The target is a bacterial NAD(P)-binding domain-containing protein.

Target sequence: MINVIGLGYIGLPTALMLATSGNKVVGTDIKEEVIDKLKHKELTFEEKGMDELFEKALSSDITFSLKPVSTSFYIITAPTPYDPVSKKLDCSYVVKAVESVLEPAEEDAIIVVESTVSPGAIDTYVRPVVNEYMEKSGKKLNLVHAPE

Starting binder: SSEAEERARENARLAERFKREFRRLIREAVADPENAKRLLREAAAFVVEAMKYLNPEDSSKLLGVAYYEVGQNFNYDEQRAFFRALREEMLRQ

Folding the sequences together gives this model.
Amino acid sequence: MINVIGLGYIGLPTALMLATSGNKVVGTDIKEEVIDKLKHKELTFEEKGMDELFEKALSSDITFSLKPVSTSFYIITAPTPYDPVSKKLDCSYVVKAVESVLEPAEEDAIIVVESTVSPGAIDTYVRPVVNEYMEKSGKKLNLVHAPE
Amino acid sequence: SSEAEERARENARLAERFKREFRRLIREAVADPENAKRLLREAAAFVVEAMKYLNPEDSSKLLGVAYYEVGQNFNYDEQRAFFRALREEMLRQ
């Protein structure tokens, strides 16, 4: 079972694609309005090809939730807004999304951050959080950065 | 049922075989930096094809192994070649 965290412009197409490819998928978003729309079979935004993908995914093994579920495979797609004044990506949403999966994650779970953040940002802001949790809990987790 | 249990064991055995083959393809790509992107695109095609023979649980585990191995062994541009090919193959289905 794959738990996709964040159902924005990157996460929702990813969750739908994974489900239509024969995976069991749970799509998770903190926004109740996003989850309510998707549960009522309504897309939350327009994009070329999304209507066809969504329709195919509705006949696949996909469900939607407000909170992360317990599994061994997570894909984090939380937003990384760019601040044009500081010229830095805001990683706080990614960090919070990763934090939200640490407790439900199974032993040896793979946590993928799929985002446009810089290669060093994961190591600076996300990896320390995961390492600290592993030390305190004794749980082994595997953090992976997937570029998009 | 015992029939369902036998199917699950067969799927698990097949999933382990596909994981071993995927790891072999990754070792081949690591050993050949000049051709790594091409070999990674071929590995992506292998994963998507292999998923067709697995139940959803074992398919998800194979895909997790693929994300992990590629993320651990390759630079940003090489990883992008794999993940774009993976998406293209999945959407083609």

All structures and binding effects described here are computed predictions, not measurements.

Could E57R give the binder a tighter hold on the target? No, the predicted hold is looser. Glu57, in the binder's third helix, only grazes the target's Met1, and arginine finds no lasting partner. So faint a contact hardly explains the decline, though the reversed charge may matter. The starting design remains the running best.

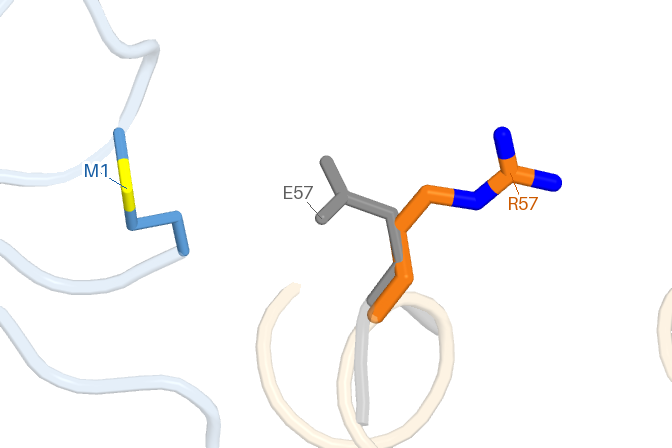
E57R beside the target's Met1, with the old side chain in gray, the new one in orange and target residues in blue. In every panel, a dashed line is a polar contact in that particular model; the description keeps to bonds found in a majority of the models.

Weaker or stronger: the binder with G64A? Stronger, by prediction. Gly64, also in helix 3, just brushes the target's Phe73 and Ile110, whereas alanine rests against Phe73. The added methyl group probably fills a little hydrophobic space, and alanine also favors a helix more than glycine does. G64A joins the running best.

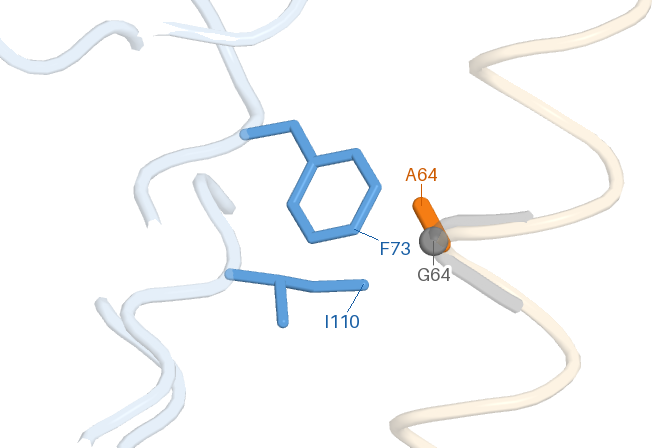
G64A with the target's Phe73 and Ile110.

Does the R87V variant bind more tightly or more loosely than the running best? Much more loosely, the prediction says. Arg87, in the binder's fourth helix, lies against the target's Met17 and forms a salt bridge with its Glu114. Valine keeps the Met17 contact but cannot pair with a charge, and the binder's Arg80 also loses touch with the target's Glu148. The missing salt bridge is the likely cause, and Arg87 stays.

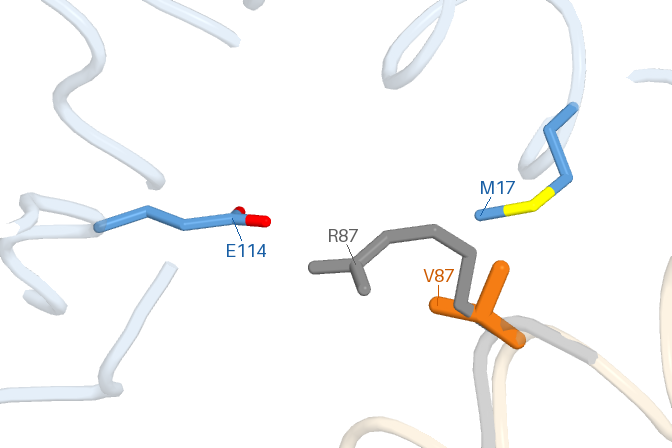
R87V with the target's Met17 and Glu114.

Does S59E/A64F represent an improvement in binding? No, it is a large predicted regression. In the running best, Ser59 of helix 3 hydrogen-bonds to the target's Asn23, and Ala64 meets its Phe73. With both changed, the binder cannot be placed reliably, so no new contacts can be read. Glutamate may spoil the hydrogen bond, or the rigid ring may crowd the interface, but the pair cannot be separated. Neither is kept.

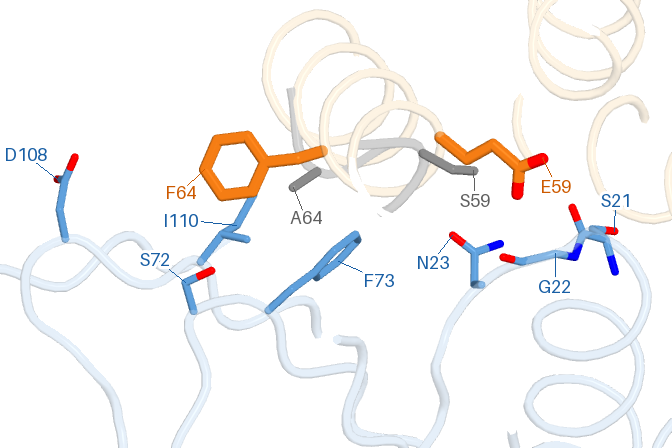
S59E/A64F with target residues including Asn23, Phe73 and Ile110.

Does R80K damage binding? It doesn't; predicted binding is stable. Arg80, in helix 4, leans on the target's Glu148, while lysine settles against neighboring Pro147. Both side chains are long and positive, which may make them interchangeable near this acidic residue. The running best keeps arginine.

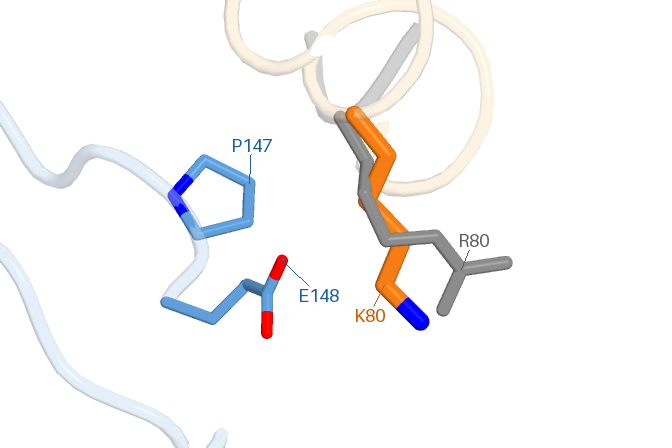
R80K with the target's Pro147 and Glu148.

Could P56G/Q79A tighten the binder's hold? Yes, a tighter hold is predicted. Pro56, in helix 3, sits against the target's Asn23, while glycine only skims Gly22 and Asn23. In helix 4, alanine preserves the contact Gln79 makes with the target's Pro147. The contacts don't explain the gain, and neither edit can claim it alone. Both enter the running best.

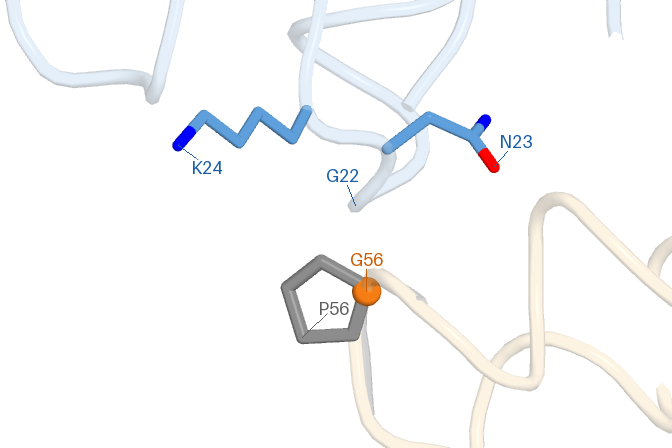
The P56G edit with the target's Gly22, Asn23 and Lys24.

Weaker or stronger: this updated binder with R80K? Neither, according to the prediction. Arg80 now reaches both Pro147 and Glu148 on the target, and lysine retains only Glu148. Giving up the proline contact appears to cost little. The running best is unchanged.

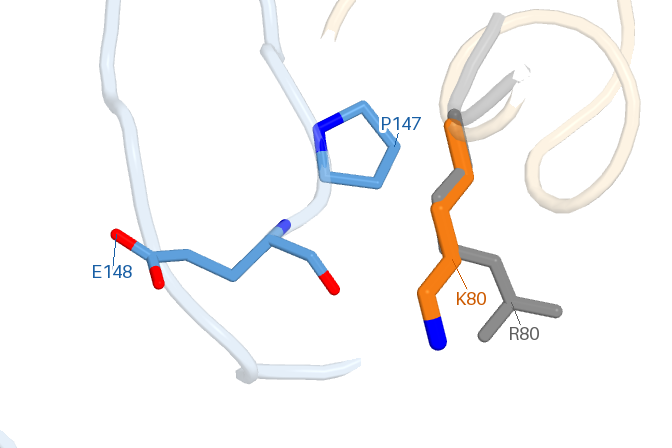
R80K in the updated binder, with the target's Pro147 and Glu148.

Would R80K/R87A bind more tightly or more loosely than the running best? Far more loosely, as modelled. Lys80 is left at the fringe of the target's Pro147 and Glu148, and Ala87 still touches Met17 but loses the salt bridge to Glu114. Since R80K alone changes little, R87A is the likely culprit. As with valine, hydrophobic contact seems a poor substitute for the charge pair, and the variant is dropped.

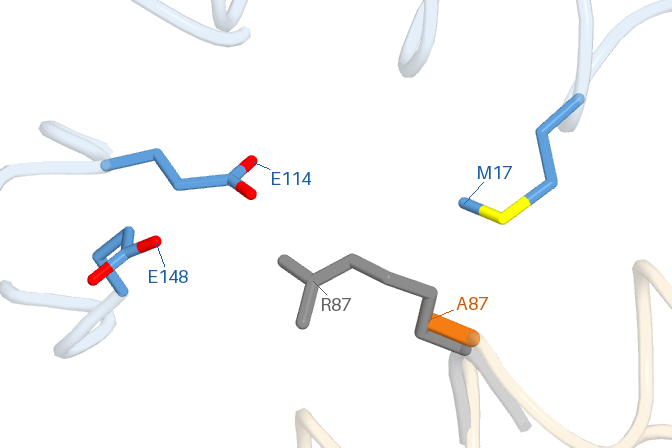
The R87A edit with the target's Met17, Glu114 and Glu148.

Is S60Y/F83M an improvement? No, predicted binding falls sharply. Ser60, in helix 3, touches the target's Ile2 and makes backbone hydrogen bonds involving Met1 and Asn23. Tyrosine keeps the Met1 bond and Ile2 contact, adds packing against Met1 and Phe73, and bonds to Ser72, but loses Asn23. In helix 4, Phe83 covers the target's Ala146 and Pro147, whereas methionine meets Glu114 and Ala146.

The binder's Arg87 gains a salt bridge to the target's Glu148, yet its Tyr76 and Ala79 part from Pro119 and Pro147, respectively. The new contacts apparently cannot make up for the lost ones, though either edit could be responsible. Neither is carried forward.

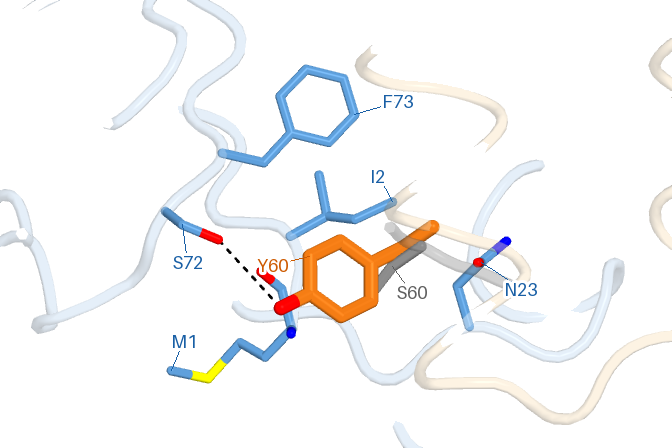
The S60Y edit with the target's Met1, Ile2, Asn23, Ser72 and Phe73.

Does E42G harm binding? It doesn't; the computed result is about the same. Position 42, in the binder's second helix, has no persistent contact with the target as either glutamate or glycine, which probably explains the tolerance. Glu42 is retained.

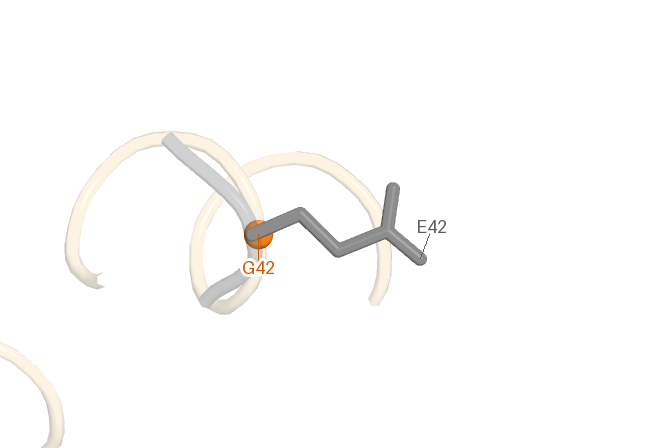
E42G, with no target residue near enough to draw.

Could A81V give the binder a firmer grip? No, the predicted grip stays similar. Although position 81 belongs to helix 4, neither alanine nor valine engages the target there, so the extra hydrophobic bulk seems to have nothing to bury against. Ala81 stays.

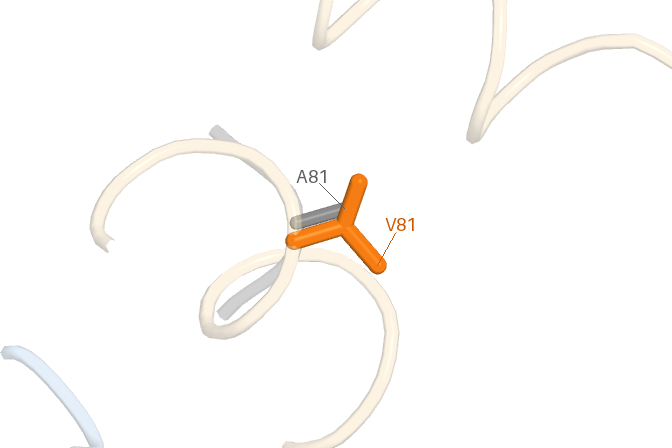
A81V, with no target residue within drawing range.

Weaker or stronger: the binder with R17E/N35G? Neither, in the model. One edit reverses a charge in the binder's first helix, and the other makes a loop more flexible. Neither site holds on to the target before or after, which fits the outcome. The running best stands.

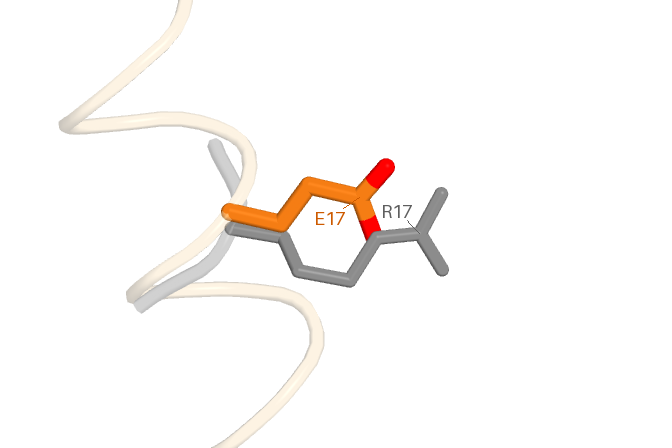
The R17E edit, with no target residue close enough to show.

Does Y68F/A79V bind more tightly or more loosely than the running best? More loosely, by prediction. Phenylalanine keeps the contacts that Tyr68 of helix 3 makes with the target's Ile110 and Asn142, and valine touches Pro147 as Ala79 does. The losses come elsewhere: the binder's Arg80 leaves the target's Glu148, and its Phe83 leaves Pro147. Branched valine may nudge helix 4 away, but the missing tyrosine hydroxyl could also matter. Both edits are discarded.

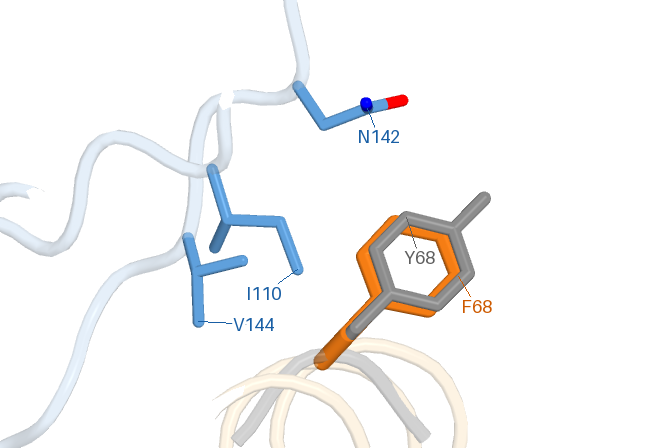
The Y68F edit with the target's Ile110, Asn142 and Val144.

Does F83L/Q93D improve binding? No, a large regression is predicted. Leucine still reaches the target's Ala146 and Pro147, though with a smaller surface than the ring of Phe83. At the binder's tail, Gln93 has a backbone hydrogen bond with the target's Lys56, while aspartate makes no lasting contact, despite a charge that might attract lysine. Either change could account for the drop, and neither is kept.

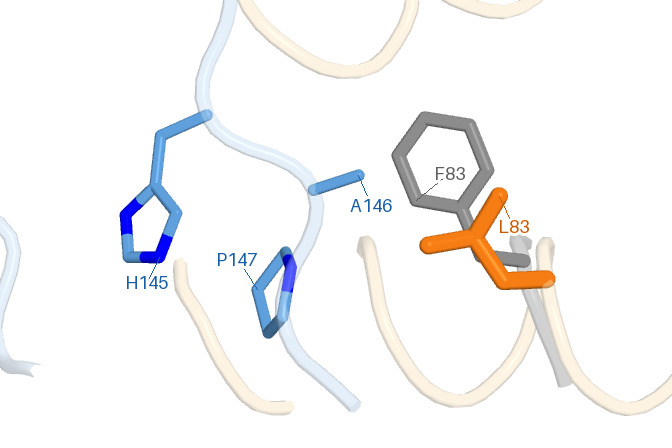
The F83L edit with the target's His145, Ala146 and Pro147.

Does G56P/A64K damage binding? It doesn't; predicted binding holds steady. The restored proline lightly touches the target's Gly22 and Asn23, as glycine does, and also Lys24. Lys64 keeps alanine's contact with the target's Phe73 and extends to Ile110, presumably through its flexible hydrocarbon stem. The binder's Ser60 trades its bond to the target's Met1 backbone for another to Asn23. Position 64 can evidently house a longer side chain, although the two edits may offset each other. Gly56 and Ala64 remain.

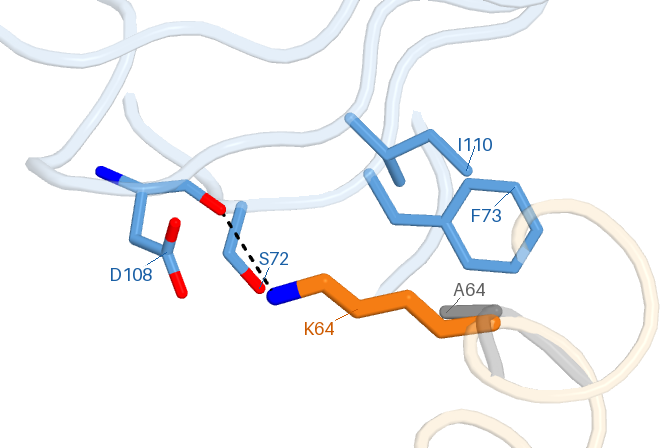
The A64K edit with the target's Ser72, Phe73, Asp108 and Ile110.

Could R80M give the binder a tighter hold? No, the modelled hold is looser. Methionine keeps Arg80's contact with the target's Glu148 and loses the one with Pro147. Lysine does the same without a penalty, so the likelier explanation is the loss of positive charge beside Glu148. Arg80 stays.

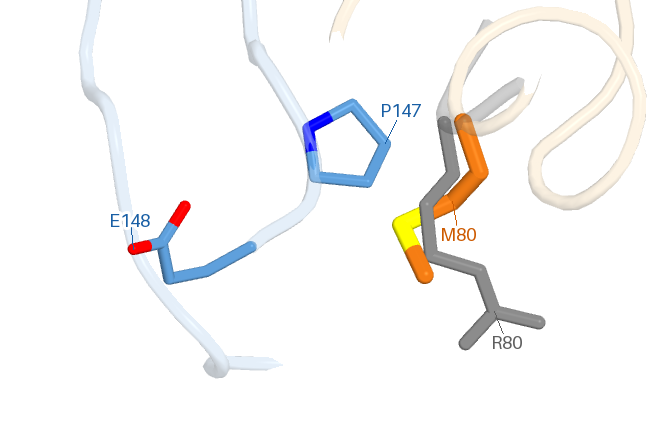
R80M with the target's Pro147 and Glu148.

Weaker or stronger: the binder with F83L/R87M? Much weaker in the prediction, and the binder shifts on the target. Leu83 no longer holds the target's Ala146 or Pro147. Met87 gives up Met17 and the Glu114 salt bridge for glancing contact with Pro13 and Glu47. In helix 3, Ser59 and Ser60 lose their bonds to the target's Asn23, and Ser60 leaves Ile2. Changing both helix 4 positions plausibly unseats the whole interface, and the variant is set aside.

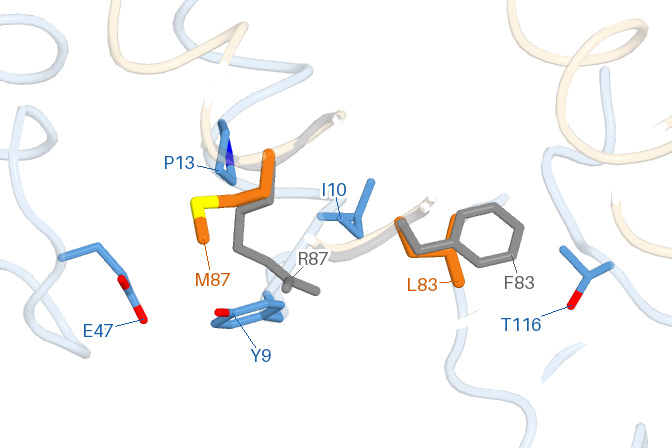
F83L/R87M, with the old binder laid onto the new pose, near the target's Tyr9, Ile10, Pro13, Glu47 and Thr116.

The best design overall carries P56G/G64A/Q79A. It is predicted to bind better than the starting design, with a confidently modelled interface.

Final binder: SSEAEERARENARLAERFKREFRRLIREAVADPENAKRLLREAAAFVVEAMKYLNGEDSSKLLAVAYYEVGQNFNYDEARAFFRALREEMLRQ

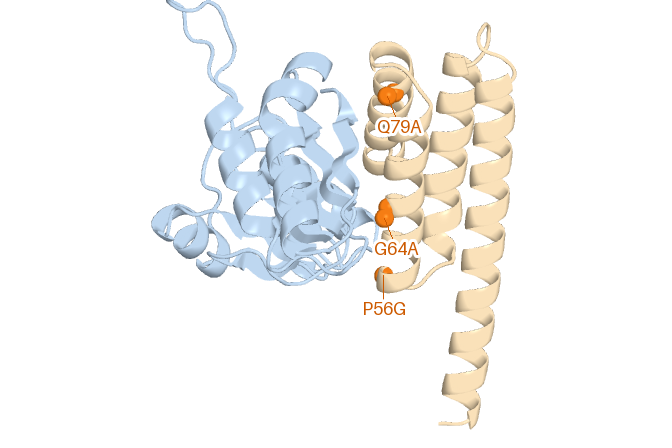
The final complex, with the target in pale blue, the binder in pale orange and the side chains that differ from the start as orange spheres.

The predictions favor a binder that meets this target with helices 3 and 4. On helix 3, the small polar Ser59 and Ser60 supply hydrogen bonds around the target's Met1 and Asn23. Leu63, Ala64 and Tyr67 gather around the target's Phe73, with alanine preferred to glycine at 64, and Tyr68 lies against its Ile110 and Asn142.

On helix 4, the clearest preference is for Arg87, paired with the target's Glu114, followed by arginine or lysine at 80, beside Glu148. The binder's Tyr76, small Ala79 and aromatic Phe83 surround the target's Pro147. Its hydrophobic Met90 and Leu91 cover the target's Met17, and Gln93 bonds to Lys56.

The predictions argue against uncharged replacements at binder positions 80 and 87, and against arginine at 57. Every variant that alters Ser59, Ser60, Phe83 or Gln93 also fares much worse, as Y68F/A79V does to a lesser degree, though paired edits leave the individual blame uncertain. The edits tried away from the interface bring no predicted gain.